Designing a helical minibinder against an anti-sigma factor antagonist

A surface that mixes hydrocarbon with polar groups poses a double problem: a binder must cover the nonpolar side chains while leaving the polar ones either water or a new partner. The site considered here, on an anti-sigma factor antagonist from Amycolatopsis, is such a surface, largely helical, with leucines, valines and alanines among serines and acidic residues.

Target sequence: MAEEAFAVRHRVTGDAVVVTASGGVDLCSAPALISEMDQARRAAVPPQPVIVDLSHVDFLGSAGLSLLVEAEQRCAEAGTPLRLVASSRVVLRALEAADLRQVFTVSETLECALSEG

Starting binder, 72 residues: SELERRYERFRRAIERGDDDALFYIIILGYLGRRLAKSEAVRERITRLSRKYRDELDPLRFLDEVYDILRNQ

Predicted structure:
């Protein structure tokens, strides 16, 4: 059994909607992340941010980068800005390689991401 | 310039085939819209992104976006 399979959930807080993902984001897992992020965006009441916590993501491929970009655009259009939590070398290097590191609002911890707004 | 340096990095990556055409069209469209200084430029890049998602020609898309951004 794949005990380290991709997992994603969201929860609504008073200040934000938080999406927490773990495992690898690739072509196989991207649909689950897309579905969860769509639910999170719709649950957020503008101007609440949608915070995507990638702290436990151990692989972020091109499919994952593309969906983060598209999710950011949809969140911006909805008035619910997207923020990322990313501290691992794996995720930060993936963002940097695609020239995205300075474009997203990225915090090292969920606590920091929540306090930005 | 930083815009020219970014252009050259993406051009080389696309020519090497480091990733598929659709990936580059998505990323370049996004970065281009973030660098646009006006809504008119953003809309222009959006229309180009739609066109090149169908044509799957990231090098031509890169060239057109670069030209738009350096002339805005």
């Amino acid at each position: 059994m794949a005990e380290e399979a991709f997992a994603v959930r969201h929860r609504v807080t008073g200040d934000a909607v938080v999406v927490t993902a773990s495992g690898g984001v690739d072509l196989c897992s991207a649909p689950a992340l897309i579905s969860e992020m769509d639910q999170a965006r719709r649950a957020a009441v503008p101007p609440q941010p949608v915070i995507v916590d990638l702290s436990h993501v151990d692989f972020l491929g091109s499919a994952g980068l593309s969906l983060l970009v598209e999710a950011e655009q949809r969140c911006a259009e909805a008035g619910t800005p997207l923020r990322l939590v990313a501290s691992s070398r794996v995720v930060l290097r993936a963002l940097e390689a695609a020239d995205l590191r300075q474009v997203f609002t990225v915090s090292e911890t969920l606590e920091c991401a929540l306090s930005e707004g | 310039s930083e815009l020219e340096r970014r252009y050259e990095r993406f051009r080389r990556a696309i020519e090497r085939g480091d990733d598929d055409a659709l990936f580059y069209i998505i990323i370049l469209g996004y970065l281009g819209r973030r660098l646009a200084k006006s809504e008119a430029v953003r809309e222009r890049i959006t229309r180009l992104s739609r066109k090149y998602r169908d044509e799957l020609d990231p090098l031509r898309f890169l060239d057109e976006v670069y030209d738009i951004l350096r002339n805005q």

All structures and effects on binding described here are computed predictions, not measurements. Each mutant is compared with the baseline, the best design so far. Residues belong to the binder unless identified as the target's.

Mutant 1. Together, p.Asp19Leu, p.Ile26Leu and p.Arg34Glu are predicted to impair binding severely. In the baseline, loop residue Asp19 hydrogen-bonds to target Ser62, while on helix 2, Ile26 rests on target Ser66 and Val69 and Arg34 forms a salt bridge with target Glu72. The mutant cannot be placed reliably on the target. Losing a hydrogen bond and setting one carboxylate near another are both plausible causes.

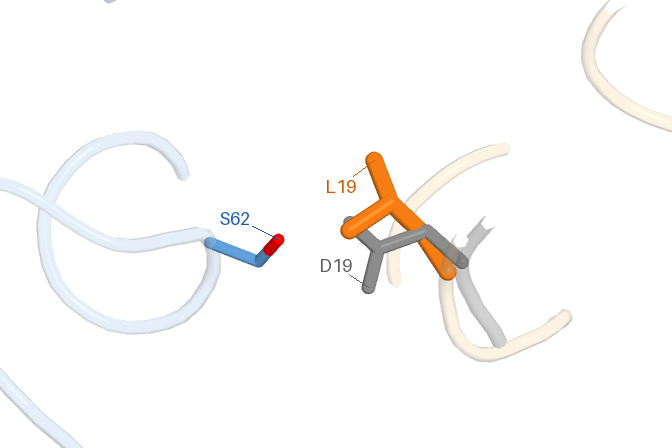
The p.Asp19Leu mutation near target Ser62, overlaid on the baseline pose, with the old side chain gray, the new one orange and the target blue. Throughout, dashed lines are the polar contacts of just the one model drawn; some don't hold up in repeat predictions, and the text doesn't count them.

Mutant 2. With p.Ile27Lys and p.Arg33Lys, both on helix 2, predicted affinity falls steeply. Ile27 only grazes target Leu65, Val69, Ala98 and Leu100, and Arg33 hydrogen-bonds to target Gln73. No dependable complex emerges, perhaps because a charge at position 27 is costly in such nonpolar surroundings, although the shorter side chain at 33 may also contribute.

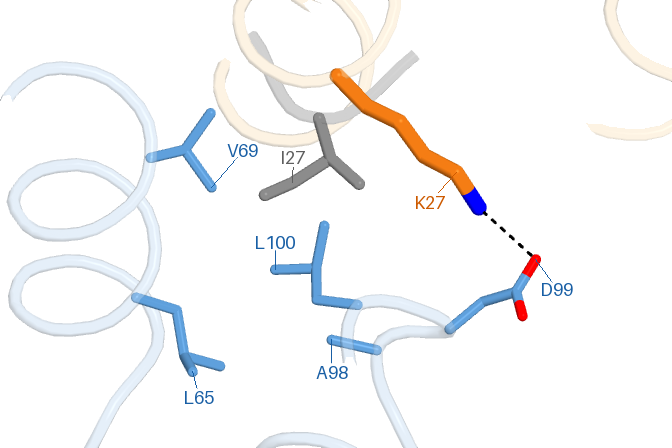
The p.Ile27Lys mutation with target Leu65, Val69, Ala98 and Leu100.

Mutant 3. Combining p.Phe23Ala, p.Ile26Ser and p.Tyr30Met gives a much poorer predicted binder. Phe23 ordinarily covers target Ser62 and Leu65, while Tyr30 spans target Val69, Gln73, Leu100 and Val103 and hydrogen-bonds to target Glu72. The mutant's placement is uncertain, and trimming three side chains along helix 2 may remove too much packing surface at once.

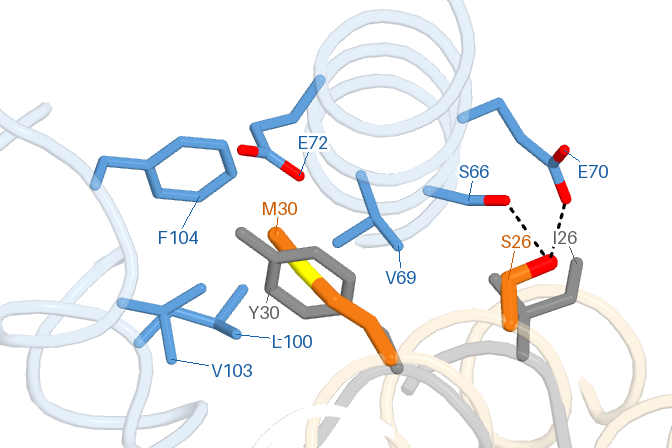
The p.Tyr30Met and p.Ile26Ser mutations with target Ser66, Val69, Glu72 and Val103.

Mutant 4. A design carrying p.Ile27Phe and p.Leu31Tyr is predicted to bind far more weakly. Leu31, a turn along helix 2 from Ile27, lies against target Asp99 in the baseline. Aromatic rings offer more surface but also demand more room, so crowding could explain why no convincing binding mode is found.

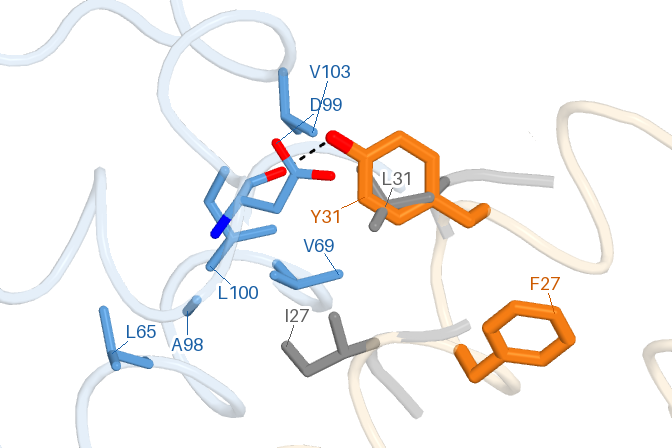
The p.Leu31Tyr and p.Ile27Phe mutations with target Leu65, Asp99 and Leu100.

Mutant 5. The set p.Phe10Arg, p.Tyr30Met and p.Leu31Tyr is predicted to be very harmful. Phe10, on helix 1, joins Leu31 against target Asp99. An arginine might in principle pair with that carboxylate, but the modelled complex is too uncertain to show it. Any such benefit may be outweighed by losing the ring at 30 or adding bulk at 31.

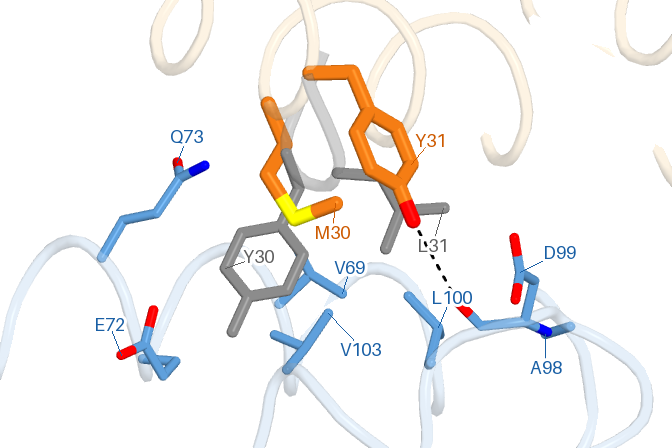
The p.Tyr30Met and p.Leu31Tyr mutations with target Val69, Glu72, Asp99 and Val103.

Mutant 6. Together, p.Phe23Gly and p.Tyr30Phe are predicted to improve binding. Gly23 merely brushes target Ser62, Ala63 and Ser66. Phe30 gives up the hydrogen bond to target Glu72 but still covers target Val69, Gln73 and Val103. Elsewhere, Arg9, Phe10 and Asp19 gain packing against target Ala97, Ala98 and Gly61, respectively. Removing the ring at 23 may let the binder settle more snugly, though the two effects cannot be separated. Both mutations enter the baseline.

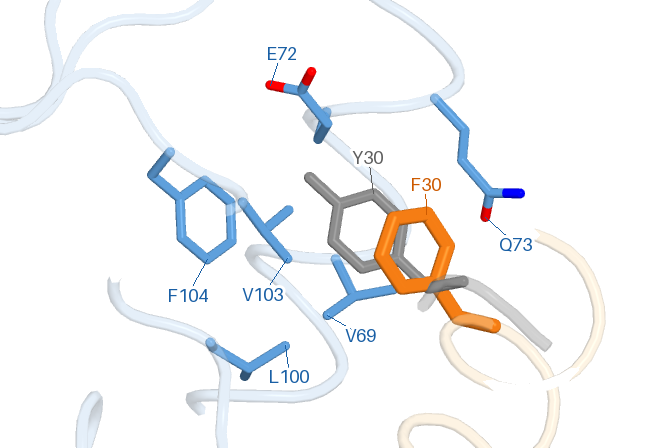
The p.Tyr30Phe mutation with target Val69, Glu72, Gln73 and Val103.

Mutant 7. When p.Arg6Tyr and p.Ile27Lys are introduced, predicted affinity falls sharply. In the new baseline, Arg6 on helix 1 makes a salt bridge with target Asp99, and Ile27 nestles against target Ser62, Leu65, Ser66 and Leu100. The mutant has no well-defined position on the target, consistent with breaking an ion pair while forcing a charge among leucines.

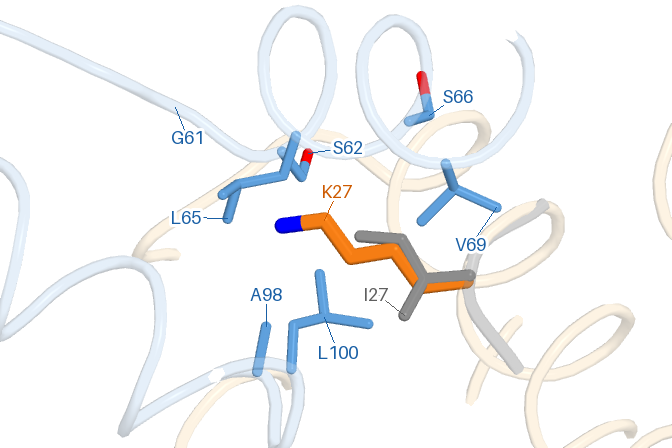
The p.Ile27Lys mutation, overlaid on the baseline pose, with target Ser62, Leu65, Ser66 and Leu100.

Mutant 8. The combination of p.Arg9Ile, p.Ile26Trp and p.Arg53Thr yields a far poorer predicted binder. In the baseline, Arg9 on helix 1 pairs with target Asp99, Ile26 touches target Ser66 and Glu70, and Arg53 on helix 3 has no persistent partner. Isoleucine cannot form the salt bridge and tryptophan may be too large, but without a trustworthy structure both explanations remain inferences.

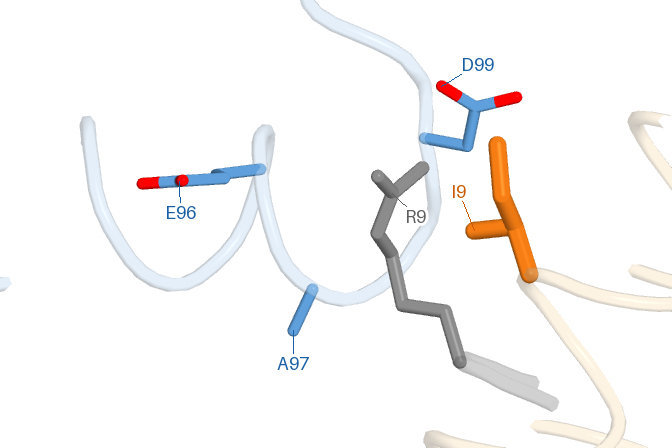
The p.Arg9Ile mutation with target Glu96, Ala97 and Asp99.

Mutant 9. Introducing p.Arg6Tyr, p.Leu31Phe and p.Arg47Glu is predicted to impair binding greatly. Arg47, on helix 3, makes no lasting contact, so suspicion falls on the other two mutations. Tyrosine removes a positive charge beside target Asp99, and phenylalanine puts a rigid ring where Leu31 fits against target Asp99 and Leu100. The resulting interface cannot be modelled with confidence.

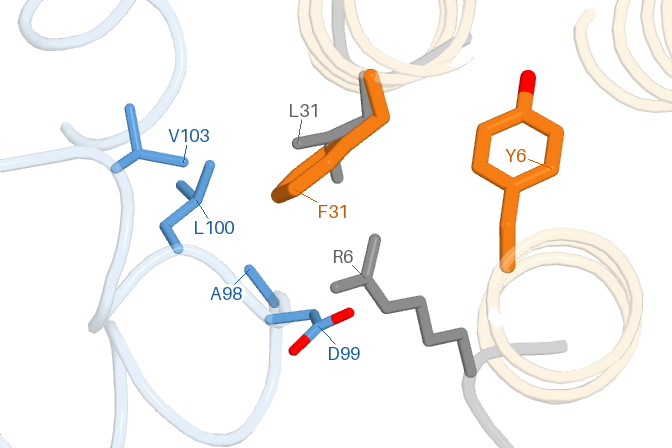
The p.Leu31Phe and p.Arg6Tyr mutations with target Ala98, Asp99, Leu100 and Val103.

Mutant 10. With p.Arg9Val and p.Arg34Phe, the design is predicted to bind much more weakly. Arg34 has only a glancing contact with target Val103 in this baseline, whereas Arg9 lies on target Ala97 and pairs with target Asp99. Valine has neither arginine's reach nor its charge, which may be why no clear binding mode survives.

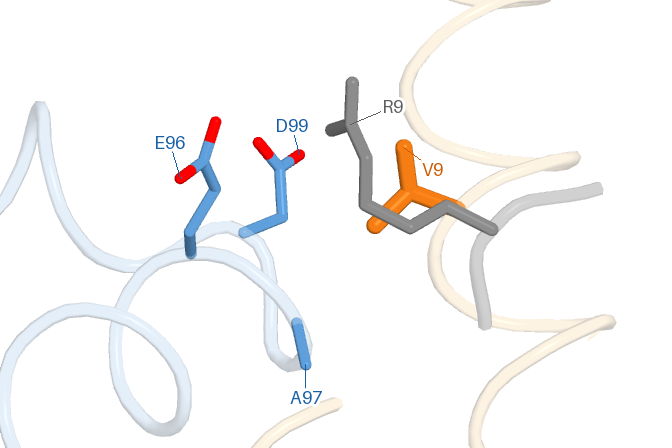
The p.Arg9Val mutation with target Glu96, Ala97 and Asp99.

Mutant 11. The pair p.Ile26Met and p.Phe30Leu is predicted to be strongly harmful. Both positions stay hydrophobic, yet the binder no longer docks convincingly, which suggests that shape matters. Leucine may fail to span target Val69, Gln73 and Val103 as the flat ring does, and flexible methionine may sit less well against target Ser66 and Glu70.

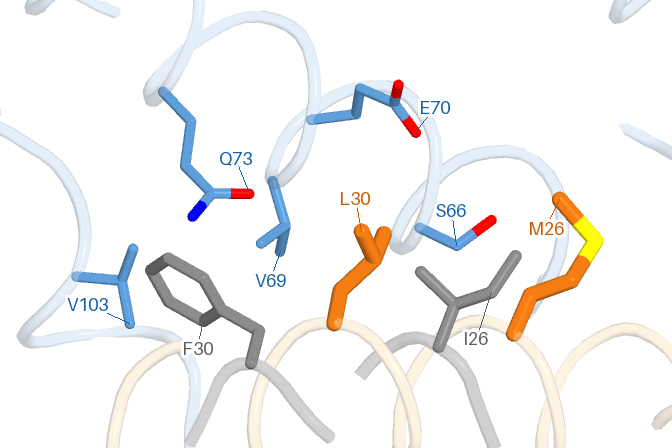
The p.Phe30Leu and p.Ile26Met mutations with target Ser66, Val69, Glu70, Gln73 and Val103.

Mutant 12. After p.Ile27Leu and the reversion p.Phe30Tyr, predicted affinity falls. Tyr30 covers the same target residues as Phe30 without recovering its old hydrogen bond to target Glu72. Leu27 keeps target Leu65 and Leu100 but loses target Ser62 and Ser66. Isoleucine's branching may fill this space better, though the restored hydroxyl could also carry a cost.

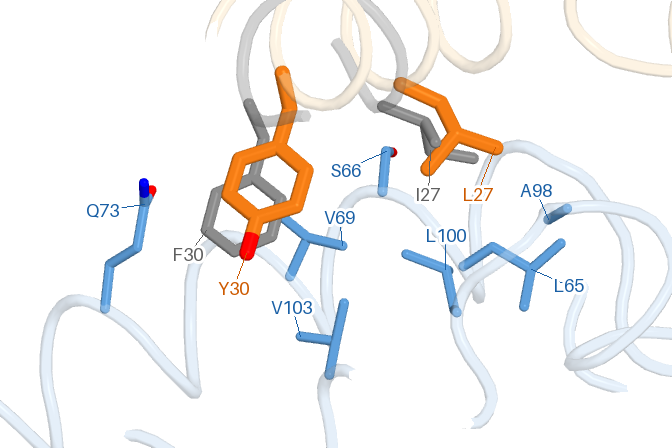
The p.Ile27Leu and p.Phe30Tyr mutations with target Leu65, Ser66, Val69 and Leu100.

Mutant 13. Pairing p.Phe30Met with p.Leu31Gly produces a much poorer predicted binder. The ring over target Val69 and Val103 disappears, as does the side chain against target Asp99 and Leu100, and no credible complex remains. Lost packing is a likely cause, and glycine may also loosen this part of helix 2.

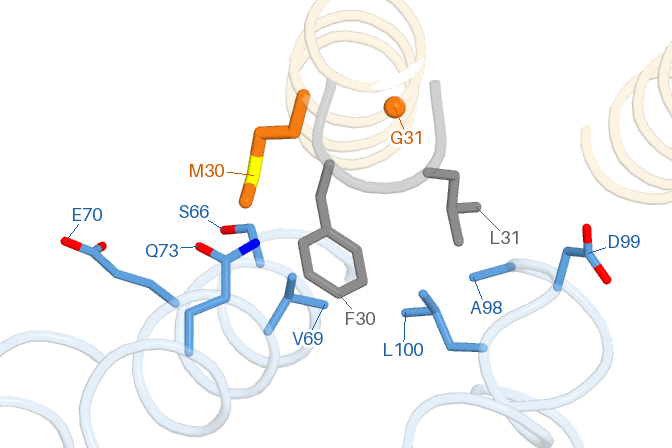
The p.Phe30Met and p.Leu31Gly mutations with target Val69, Gln73, Asp99 and Leu100.

Mutant 14. A design carrying p.Asp18Glu, p.Ile26Pro and p.Gly29Glu is predicted to bind more tightly. Pro26 retains contact with target Ser66 but not target Glu70, loop residue Glu18 just reaches target Phe59, and position 29 on helix 2 still has no regular partner. The backbone hydrogen bond with target Ser62 passes from Asp20 to Gly23, while Asp19 and Ile27 lose packing on target Gly61 and Ser62, respectively. Proline usually strains a helix, but its compact ring may suit this close approach, and replacing Gly29 may steady the helix. The contacts do not settle which matters. All three mutations are carried forward.

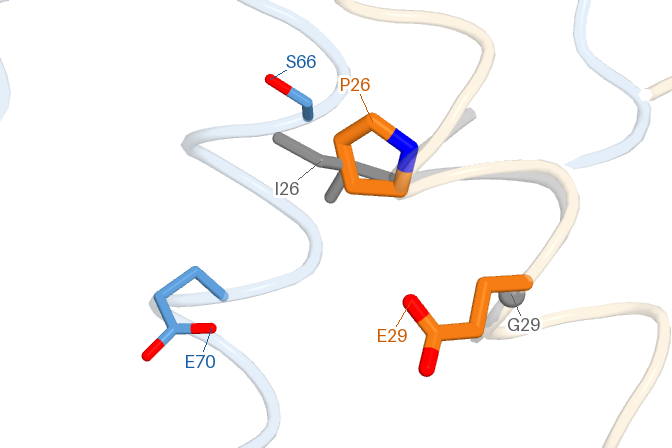
The p.Ile26Pro and p.Gly29Glu mutations with target Ser66 and Glu70.

Mutant 15. On its own, p.Arg60Ala is predicted to be harmless, leaving binding about the same. Neither arginine nor alanine at this helix 4 position engages the target consistently, so there is presumably little to gain or lose. The baseline keeps Arg60.

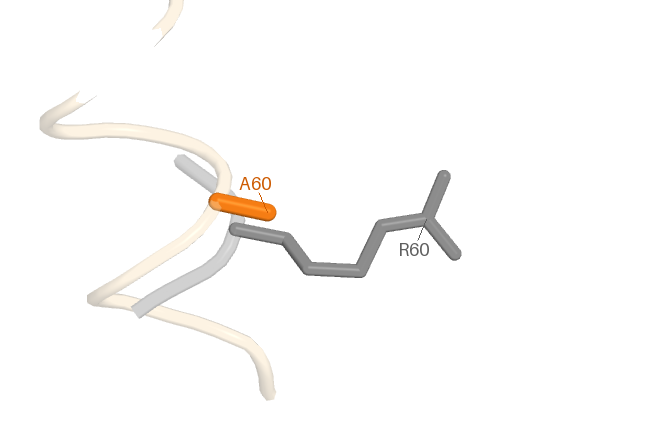
The p.Arg60Ala mutation, with no target residue near enough to draw.

Mutant 16. With p.Arg9Trp alone, predicted affinity falls steeply. Tryptophan lies against target Ala97 and Ala98 but cannot replace the salt bridge to target Asp99, with which Phe10 also loses contact. Farther away, Asp19 and Gly23 lose their hydrogen bonds to target Ser62, although Asp20 regains one. Extra nonpolar contact appears a poor exchange for the charge, in keeping with the isoleucine and valine mutants at this position.

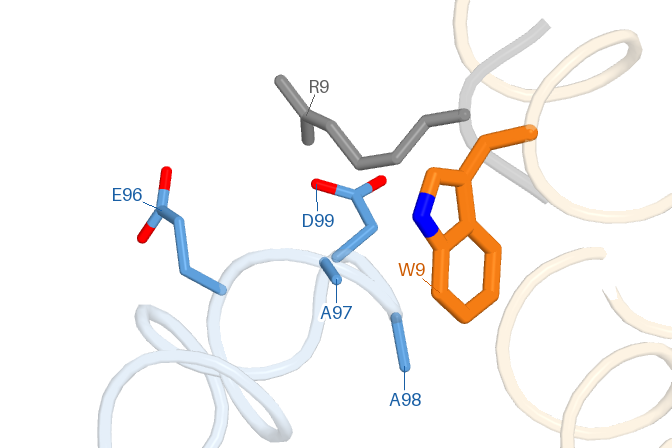
The p.Arg9Trp mutation with target Glu96, Ala97, Ala98 and Asp99.

Mutant 17. The single mutation p.Phe10Leu gives a better predicted binder. Leucine meets target Ala98 and Asp99 just as phenylalanine does, while Arg9 gains packing against target Asp99 and Ala13 against target Ala97. A smaller side chain that is still nonpolar probably lets helix 1 lie closer to the target. Leu10 joins the baseline.

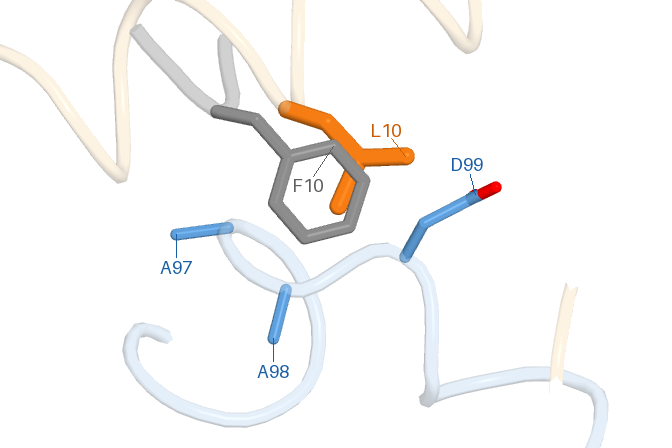
The p.Phe10Leu mutation with target Ala97, Ala98 and Asp99.

Mutant 18. Together, p.Ile27Tyr, p.Arg34Phe and p.Tyr66Lys are predicted to impair binding severely. In the baseline, Ile27 fits against target Leu65, Ser66 and Leu100, Arg34 rests on target Val103, and the binder's Tyr66, on helix 4, skims target Asp99. The mutant cannot be positioned reliably. A bulky phenol at 27 may crowd the interface, though the other mutations may share responsibility.

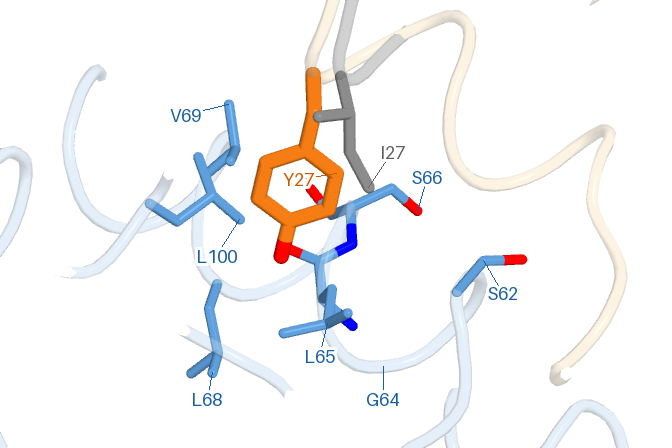
The p.Ile27Tyr mutation, overlaid on the baseline pose, with target Leu65, Ser66, Val69 and Leu100.

The best design overall is mutant 17, a far better predicted binder than the start, with a confidently modelled interface. It carries p.Phe10Leu, p.Asp18Glu, p.Phe23Gly, p.Ile26Pro, p.Gly29Glu and p.Tyr30Phe.

Final sequence: SELERRYERLRRAIERGEDDALGYIPILEFLGRRLAKSEAVRERITRLSRKYRDELDPLRFLDEVYDILRNQ

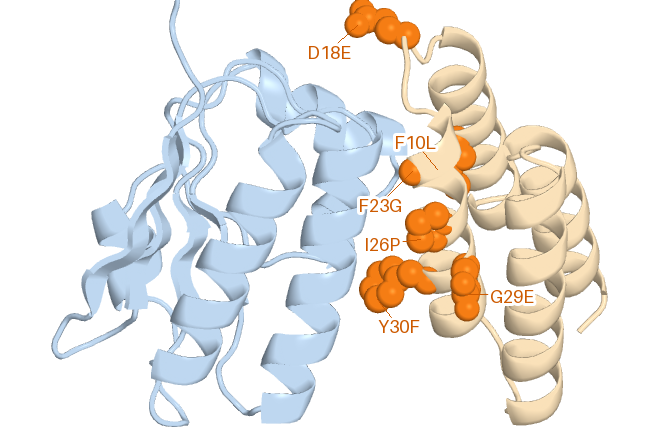
The final complex, with the target pale blue, the binder pale orange and side chains that differ from the start as orange spheres.

For this target, the predictions favor a closely fitted nonpolar center on helix 2: isoleucine at 27 against target Leu65 and Leu100, phenylalanine at 30 across target Val69, Gln73 and Val103, and leucine at 31 on target Leu100, with Arg34 alongside on target Val103. Near target Ser62 and Ser66 they favor compact residues, Gly23 and Pro26, with Asp20 and Gly23 hydrogen-bonding to target Ser62 and Tyr24 packing against it. Small size is no guarantee, since alanine at 23 and serine at 26 occur in a much poorer predicted binder, and the helix 2 preferences all rest on combined mutations.

On helix 1, the predictions favor arginines at 6 and 9 paired with target Asp99, with Arg9 also reaching target Glu96, beside modest nonpolar residues, Leu10 and Ala13, against target Ala98 and Ala97. Arg9 and Leu10 have the most direct support, from single mutations. The changes to avoid are those that accompany large predicted losses: removing either helix 1 arginine, placing a charge or an aromatic ring at 27, giving up the ring at 30, putting an aromatic residue or glycine at 31, and replacing Arg34 with glutamate or phenylalanine.